The target is the protein component of ribonuclease P from Chloroflexota: MEKKFRLRKSKDFLQFRSGRKTYSDQLLRILFRFNCTSFSRVGFSVGKNVGNAVTRNRIKRRLREIVVLSDLLSSFQGDLIIIAKPNSGKSSFDDIRNSLISLVKRI

The starting binder is a nanobody, numbered sequentially along its chain: QVQLQESGGGLVQPGGSLRLSCAASGSLLSIDSMGWYRQPPGKQREWVATISRGGRTAYADSVKGRFAISRDNAKNTVYLQMNDLKPEDTAVYYCNAYQNDEESWGQGTQVTVSS

Here is the predicted structure of the unmutated complex.
Amino acid sequence: MEKKFRLRKSKDFLQFRSGRKTYSDQLLRILFRFNCTSFSRVGFSVGKNVGNAVTRNRIKRRLREIVVLSDLLSSFQGDLIIIAKPNSGKSSFDDIRNSLISLVKRI
Amino acid sequence: QVQLQESGGGLVQPGGSLRLSCAASGSLLSIDSMGWYRQPPGKQREWVATISRGGRTAYADSVKGRFAISRDNAKNTVYLQMNDLKPEDTAVYYCNAYQNDEESWGQGTQVTVSS
Repeated sequence: MEKKFRLRKSKDFLQFRSGRKTYSDQLLRILFRFNCTSFSRVGFSVGKNVGNAVTRNRIKRRLREIVVLSDLLSSFQGDLIIIAKPNSGKSSFDDIRNSLISLVKRI
Repeated sequence: QVQLQESGGGLVQPGGSLRLSCAASGSLLSIDSMGWYRQPPGKQREWVATISRGGRTAYADSVKGRFAISRDNAKNTVYLQMNDLKPEDTAVYYCNAYQNDEESWGQGTQVTVSS
């Protein structure tokens, strides 16, 4: 995924302190915010509560793959942060994908 | 705040089946997702299954293929069909819901799998 489509810098995440929409299920939480660019961006947050480093890297990789394979950035216009919950470490790729698709449809 | 009420727990023999119900206050169409958790004796509460507003489901690996979550929008109720029950499925089962980012819990129903 090209760097211009990623939220990576601290200033990008600080913008989500206000003007955001938030949706959750048992696996994931998403934060959405309109942006001023002509394209959507995505950031990933997988904290220590999800598991060890191996598990966290696996979940982050799966989330990135879902974004690309599902062409998820075409589903909205704005900035999205995807936050993994502990249950996502115990779920299949397909179940995480279904969760993310369902949450993004709320935007 | 969504109010949730579980029912349908009980005692069942190994290999048996049981269907749990979770009635929600208000419309399920306003609820983003509902799920089931369970707390086995002496253990922490663990996630079992989730169903989204659109009907997409997810399951913990330990129950996949044996349990099925479903919803009935007309009755504002979510179900957990539990088949091929094993002693390790013994737990208090809790219903859970998300509306946007707000989480709600039921009070739980006991399931005991024993000879």

All structures and outcomes described here are computed rather than measured, and may not reflect real binding.

Y59F+Y98R is predicted to compromise binding severely relative to the reference, the best design so far and here the starting nanobody. In the reference, Tyr98 of CDR3 rests against target Ser24, Asp25 and Gln26 and hydrogen-bonds to Lys85, while Tyr59 of CDR2 bonds to target Asp95 through its backbone. The variant has no reliable pose. Phenylalanine can still offer that backbone bond, so suspicion falls on the arginine, which replaces a ring with a positive charge near Lys85, although neither edit is isolated.

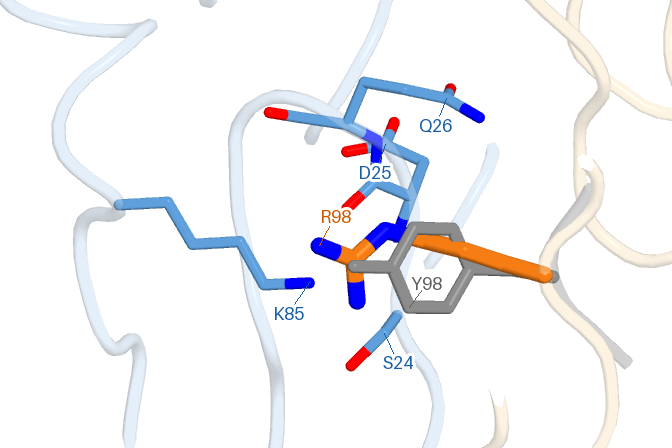
Y98R laid onto the reference pose near target Ser24, Asp25, Gln26 and Lys85, with the old side chain gray, the new one orange and target residues blue. Throughout, dashed lines are the polar contacts of just the one model drawn; the text follows the consensus of the predictions, so the two can differ.

The computed verdict on D101N is greatly reduced binding. Asp101 of CDR3 lies against target Thr22, hydrogen-bonds to Ser24 and forms a salt bridge with Arg29. With asparagine, the binder cannot be placed with confidence. Since the amide keeps nearly the same shape but lacks the charge, the salt bridge is probably what matters.

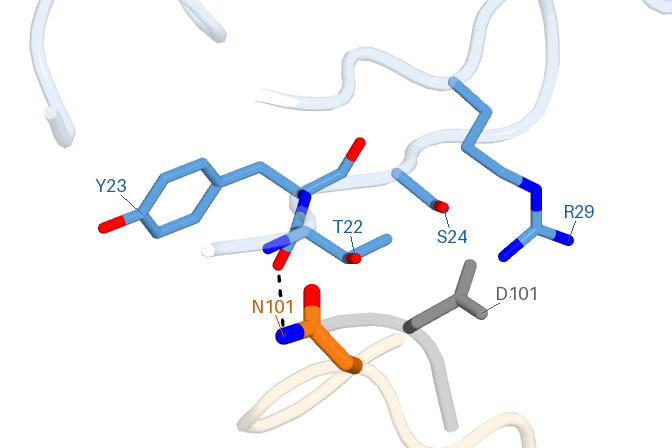
D101N with target Thr22, Tyr23, Ser24 and Arg29.

If the binder takes on T50Y+R56Q+N100R, its engagement is expected to be badly impaired. In CDR2, Thr50 hydrogen-bonds to target Gln26 and Arg56 to target Asn98. In CDR3, Asn100 pairs its backbone with target Ser24 and bonds to Arg106. No dependable complex emerges. Tyrosine may crowd Gln26 and the new arginine may repel Arg106, but their effects cannot be separated.

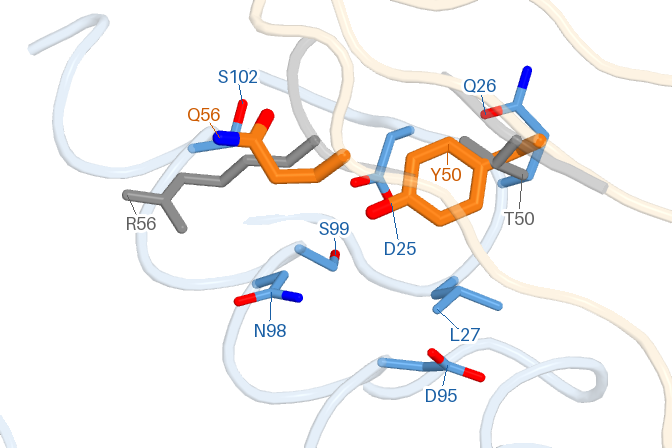
T50Y and R56Q with target Asp25, Gln26, Leu27, Asp95 and Asn98.

Computationally, the binder carrying G35Y+A58M+Y59K binds far less favorably than the reference. Gly35 of CDR1 only grazes target Gln26, while Ala58 and the backbone of Tyr59 meet target Asp95. The variant's placement is uncertain. Enlarging two very small residues could overfill the interface, though the lysine may also contribute.

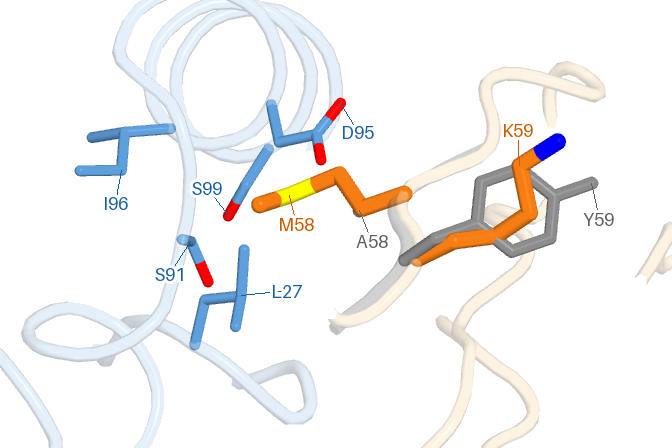
A58M and Y59K laid onto the reference pose near target Leu27, Ser91, Asp95 and Ser99.

With M34S, the binder is predicted to bind much less readily. Met34 of CDR1 hardly reaches target Gln26, so lost contacts do not explain why the pose becomes unreliable. This position usually points into the nanobody core, and serine may leave the loop poorly supported.

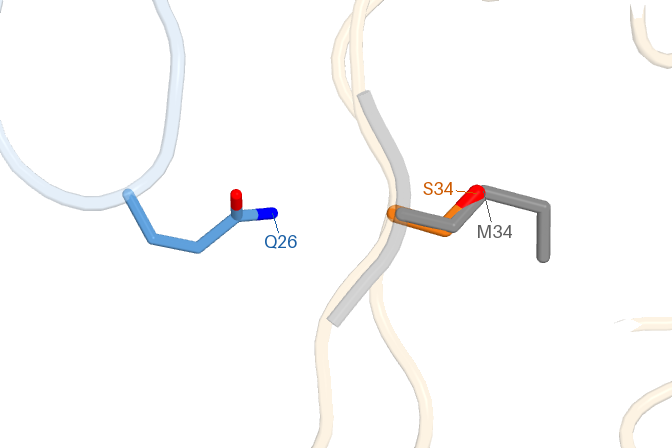
M34S with target Gln26.

D32W+R53W+N100H appears, in the model, to weaken binding drastically. All three binder positions meet target Arg106: Asp32 of CDR1 through a salt bridge, Arg53 of CDR2 through packing despite their like charges, and Asn100 through a hydrogen bond. The variant finds no convincing arrangement. Surrounding Arg106 with rings while removing its acidic partner plausibly costs more than relieving the repulsion gains.

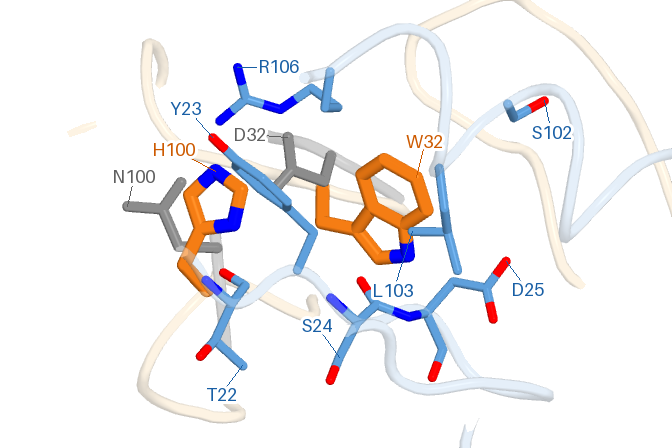
N100H and D32W laid onto the reference pose near target Tyr23, Ser24, Asp25 and Arg106.

The prediction for D32Q+T50Q is sharply reduced binding. Glutamine cannot reproduce the salt bridge from Asp32 to target Arg106, and it may be too long for the hydrogen bond from Thr50 to target Gln26. Either could explain the lack of a trustworthy pose, even though both positions stay polar.

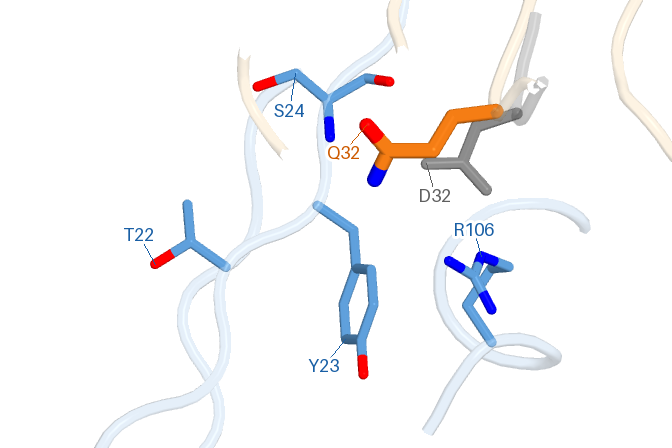
D32Q laid onto the reference pose near target Thr22, Tyr23, Ser24 and Arg106.

If the binder takes on S52F, its engagement is expected to be greatly enhanced. Ser52 of CDR2 offers only a hydrogen bond to target Ser102. Phenylalanine gives this up and lies across Asn98, Ser99 and Ser102 of the target helix, also reaching Asp25 in a nearby loop. Binder Thr57 gains a backbone hydrogen bond to Asn98. The ring seems to fill space that serine leaves empty, showing that a polar surface can welcome a hydrophobic side chain. This variant becomes the reference.

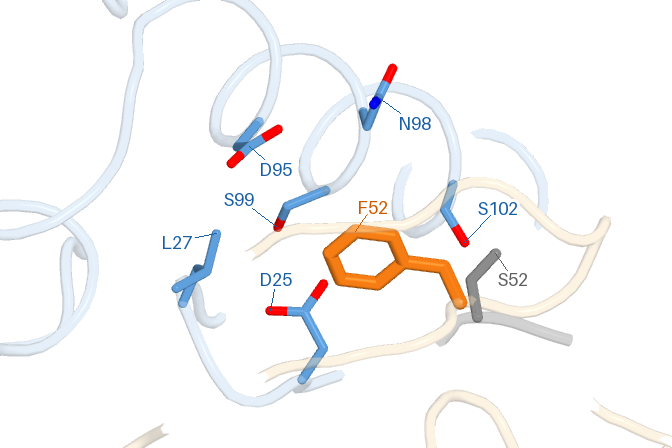
S52F with target Asp25, Asn98, Ser99 and Ser102.

In the calculation, T57L+Y98H compares very unfavorably with the new reference, and no secure pose remains. Thr57 of CDR2 meets target Asn98 through its backbone, a bond leucine could in principle keep. Histidine is smaller than Tyr98 and may neither cover target Ser24 to Gln26 nor reach Lys85. That is a plausible cause, but it is not tested alone.

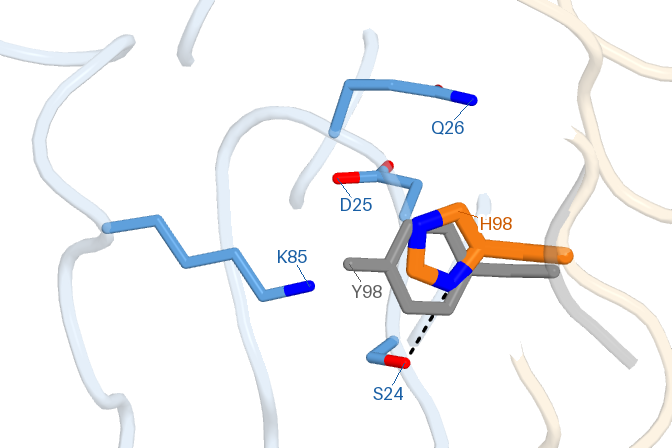
Y98H with target Ser24, Asp25, Gln26 and Lys85.

Given T57V+Y98F+D101L, the binder is expected to bind far less readily. Valine resembles Thr57 in shape, but phenylalanine lacks the hydroxyl that Tyr98 can offer target Lys85, and leucine cannot pair with target Arg29. The complex is left undefined. Because D101N alone is so damaging, losing that charge could suffice, which leaves the need for the hydroxyl unsettled.

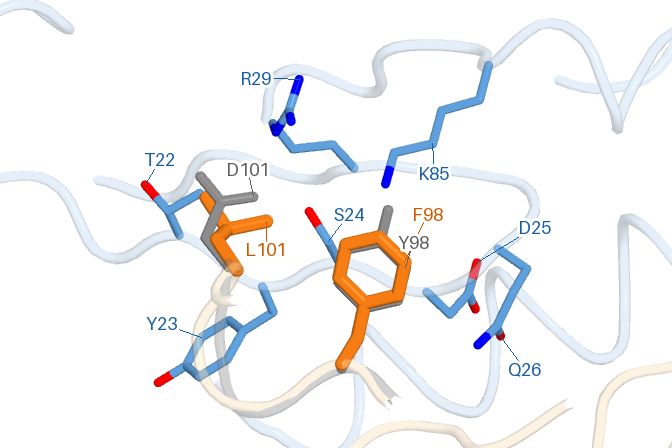
D101L and Y98F laid onto the reference pose near target Ser24, Gln26, Arg29 and Lys85.

R56K+Q99E is predicted to boost binding. Lysine at binder position 56 leans on target Asn98 as arginine does, and position 99 of CDR3 makes no lasting contact as either glutamine or glutamate. The backbone bond from binder Thr57 to Asn98 disappears, so the contacts do not explain the gain. Added negative charge might suit this basic target, but neither edit can be credited alone. Both are carried into the reference.

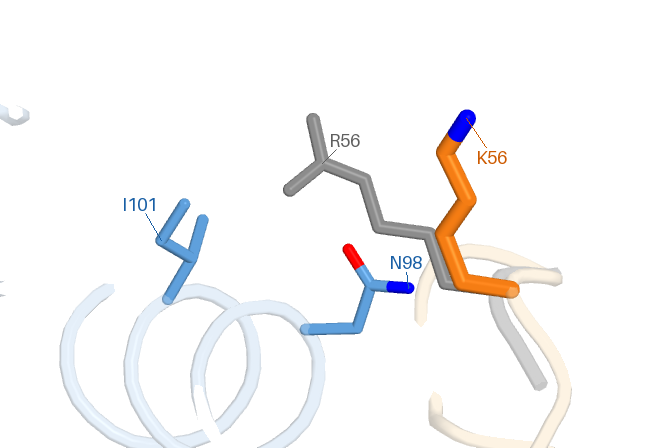
R56K with target Asn98 and Ile101.

The modelled verdict on M34Q+D101Y is much poorer binding, with no credible placement. Glutamine puts a polar group at the probably buried Met34, and tyrosine removes the charge of Asp101 that faces target Arg29. Both positions have already proved sensitive to single edits, so either could be responsible.

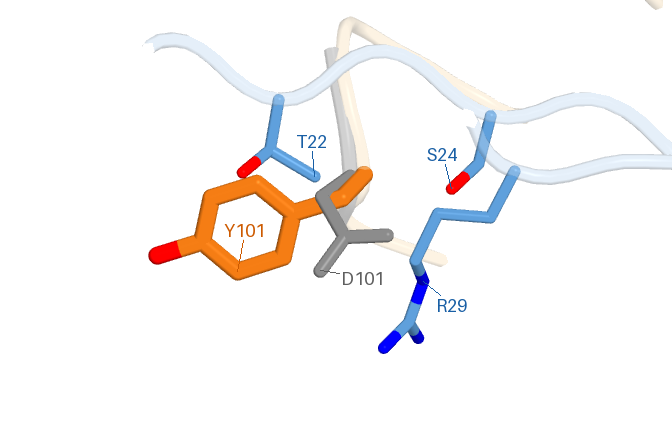
D101Y with target Thr22, Ser24 and Arg29.

Should the binder acquire S33Y+T57S+D101P, its engagement will likely be severely impaired. Ser33 of CDR1 sits against target Asp25 and hydrogen-bonds to Gln26, where tyrosine may not fit. Thr57 now only brushes target Asp95 and Asn98. Proline again removes the partner of target Arg29 and may distort CDR3. The pose is too uncertain to distinguish these explanations.

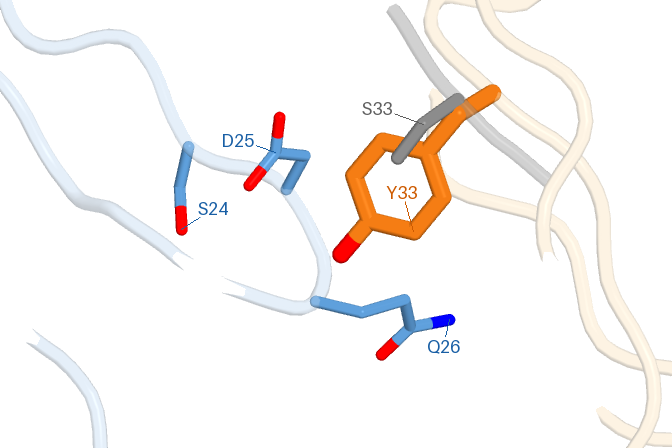
S33Y with target Ser24, Asp25 and Gln26.

Computationally, the binder carrying G54P binds comparably to the reference. Gly54 of CDR2 is at the edge of contact with target Ser102, and proline settles against it. The loop evidently accommodates the rigid residue, but the added packing brings no clear benefit, and the reference stays unchanged.

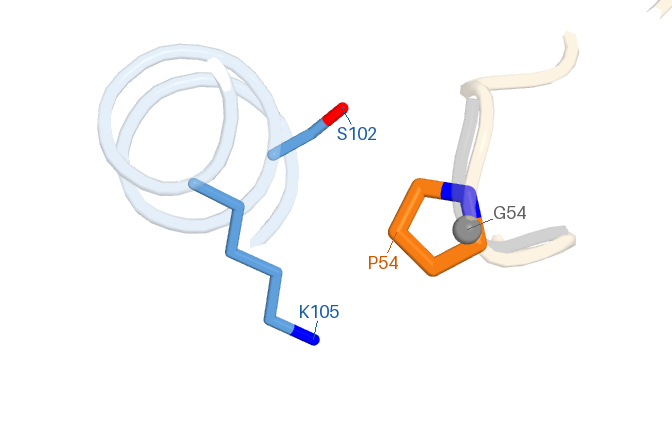
G54P with target Ser102 and Lys105.

With G54P+K56T+Y59F, the binder is predicted to bind more readily. Pro54 again meets target Ser102, and Thr56 keeps the packing on target Asn98 while shedding a positive charge. Phe59 makes a backbone hydrogen bond to target Asp95, which Tyr59 only skims in the reference. Binder Thr57 regains its bond to Asn98 and framework Lys64 bonds to target Ser92, although binder Ser33 loses its packing on Asp25. Since proline alone is neutral, the gain probably involves the other edits or the combination, perhaps by seating CDR2 better along the helix. All three enter the reference.

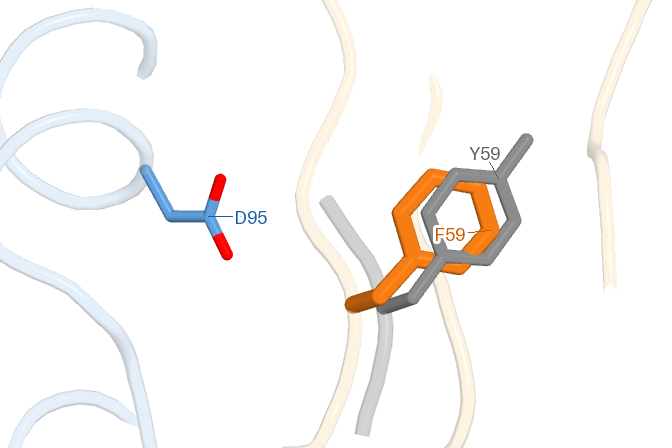
Y59F with target Asp95.

F52L+N100G appears to compromise predicted binding, though less than the large losses above. Leu52 touches the same target residues as Phe52, with a smaller surface. Gly100 keeps the backbone pairing with target Ser24 but loses the hydrogen bond to Arg106. Binder Ser33 returns to Asp25, while the bonds from Thr57 to Asn98 and Lys64 to Ser92 vanish. Thinner packing and the missing asparagine side chain could each contribute, and neither edit is kept.

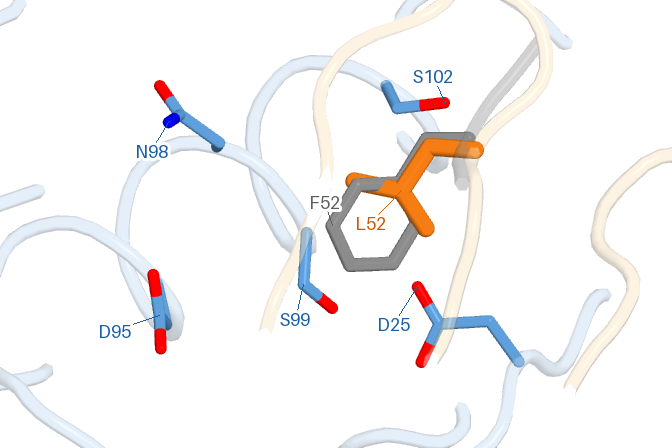
F52L with target Asp25, Asn98, Ser99 and Ser102.

The best design carries S52F+G54P+R56T+Y59F+Q99E, has a confidently modelled interface and is predicted to bind far better than the starting nanobody: QVQLQESGGGLVQPGGSLRLSCAASGSLLSIDSMGWYRQPPGKQREWVATIFRPGTTAFADSVKGRFAISRDNAKNTVYLQMNDLKPEDTAVYYCNAYENDEESWGQGTQVTVSS

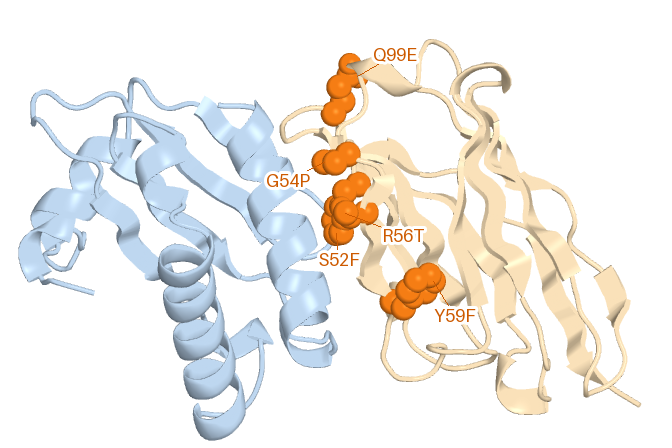
The final complex, with the target pale blue, the binder pale orange and side chains that differ from the start as orange spheres.

The predictions favor a binder that keeps its polar anchors and packs broadly against the target helix. The clearest preferences are an aromatic ring at binder position 52, spanning target Asp25, Asn98, Ser99 and Ser102, and an aspartate at 101, facing target Arg29. On evidence from combined edits, they also favor Asp32 and Asn100 beside target Arg106, and Tyr98 between the target's Ser24 to Gln26 stretch and Lys85. Target Gln26 is held by the small polar Ser33, Thr50 and Asn96 of the binder and by framework Tyr37 and Trp47, of which only the first two are varied. Binder positions 54, 56 and 59 are more permissive, accepting proline, threonine and phenylalanine. The predictions argue against neutralizing the acidic anchors, placing polar residues at position 34 and, more tentatively, adding bulk around target Gln26.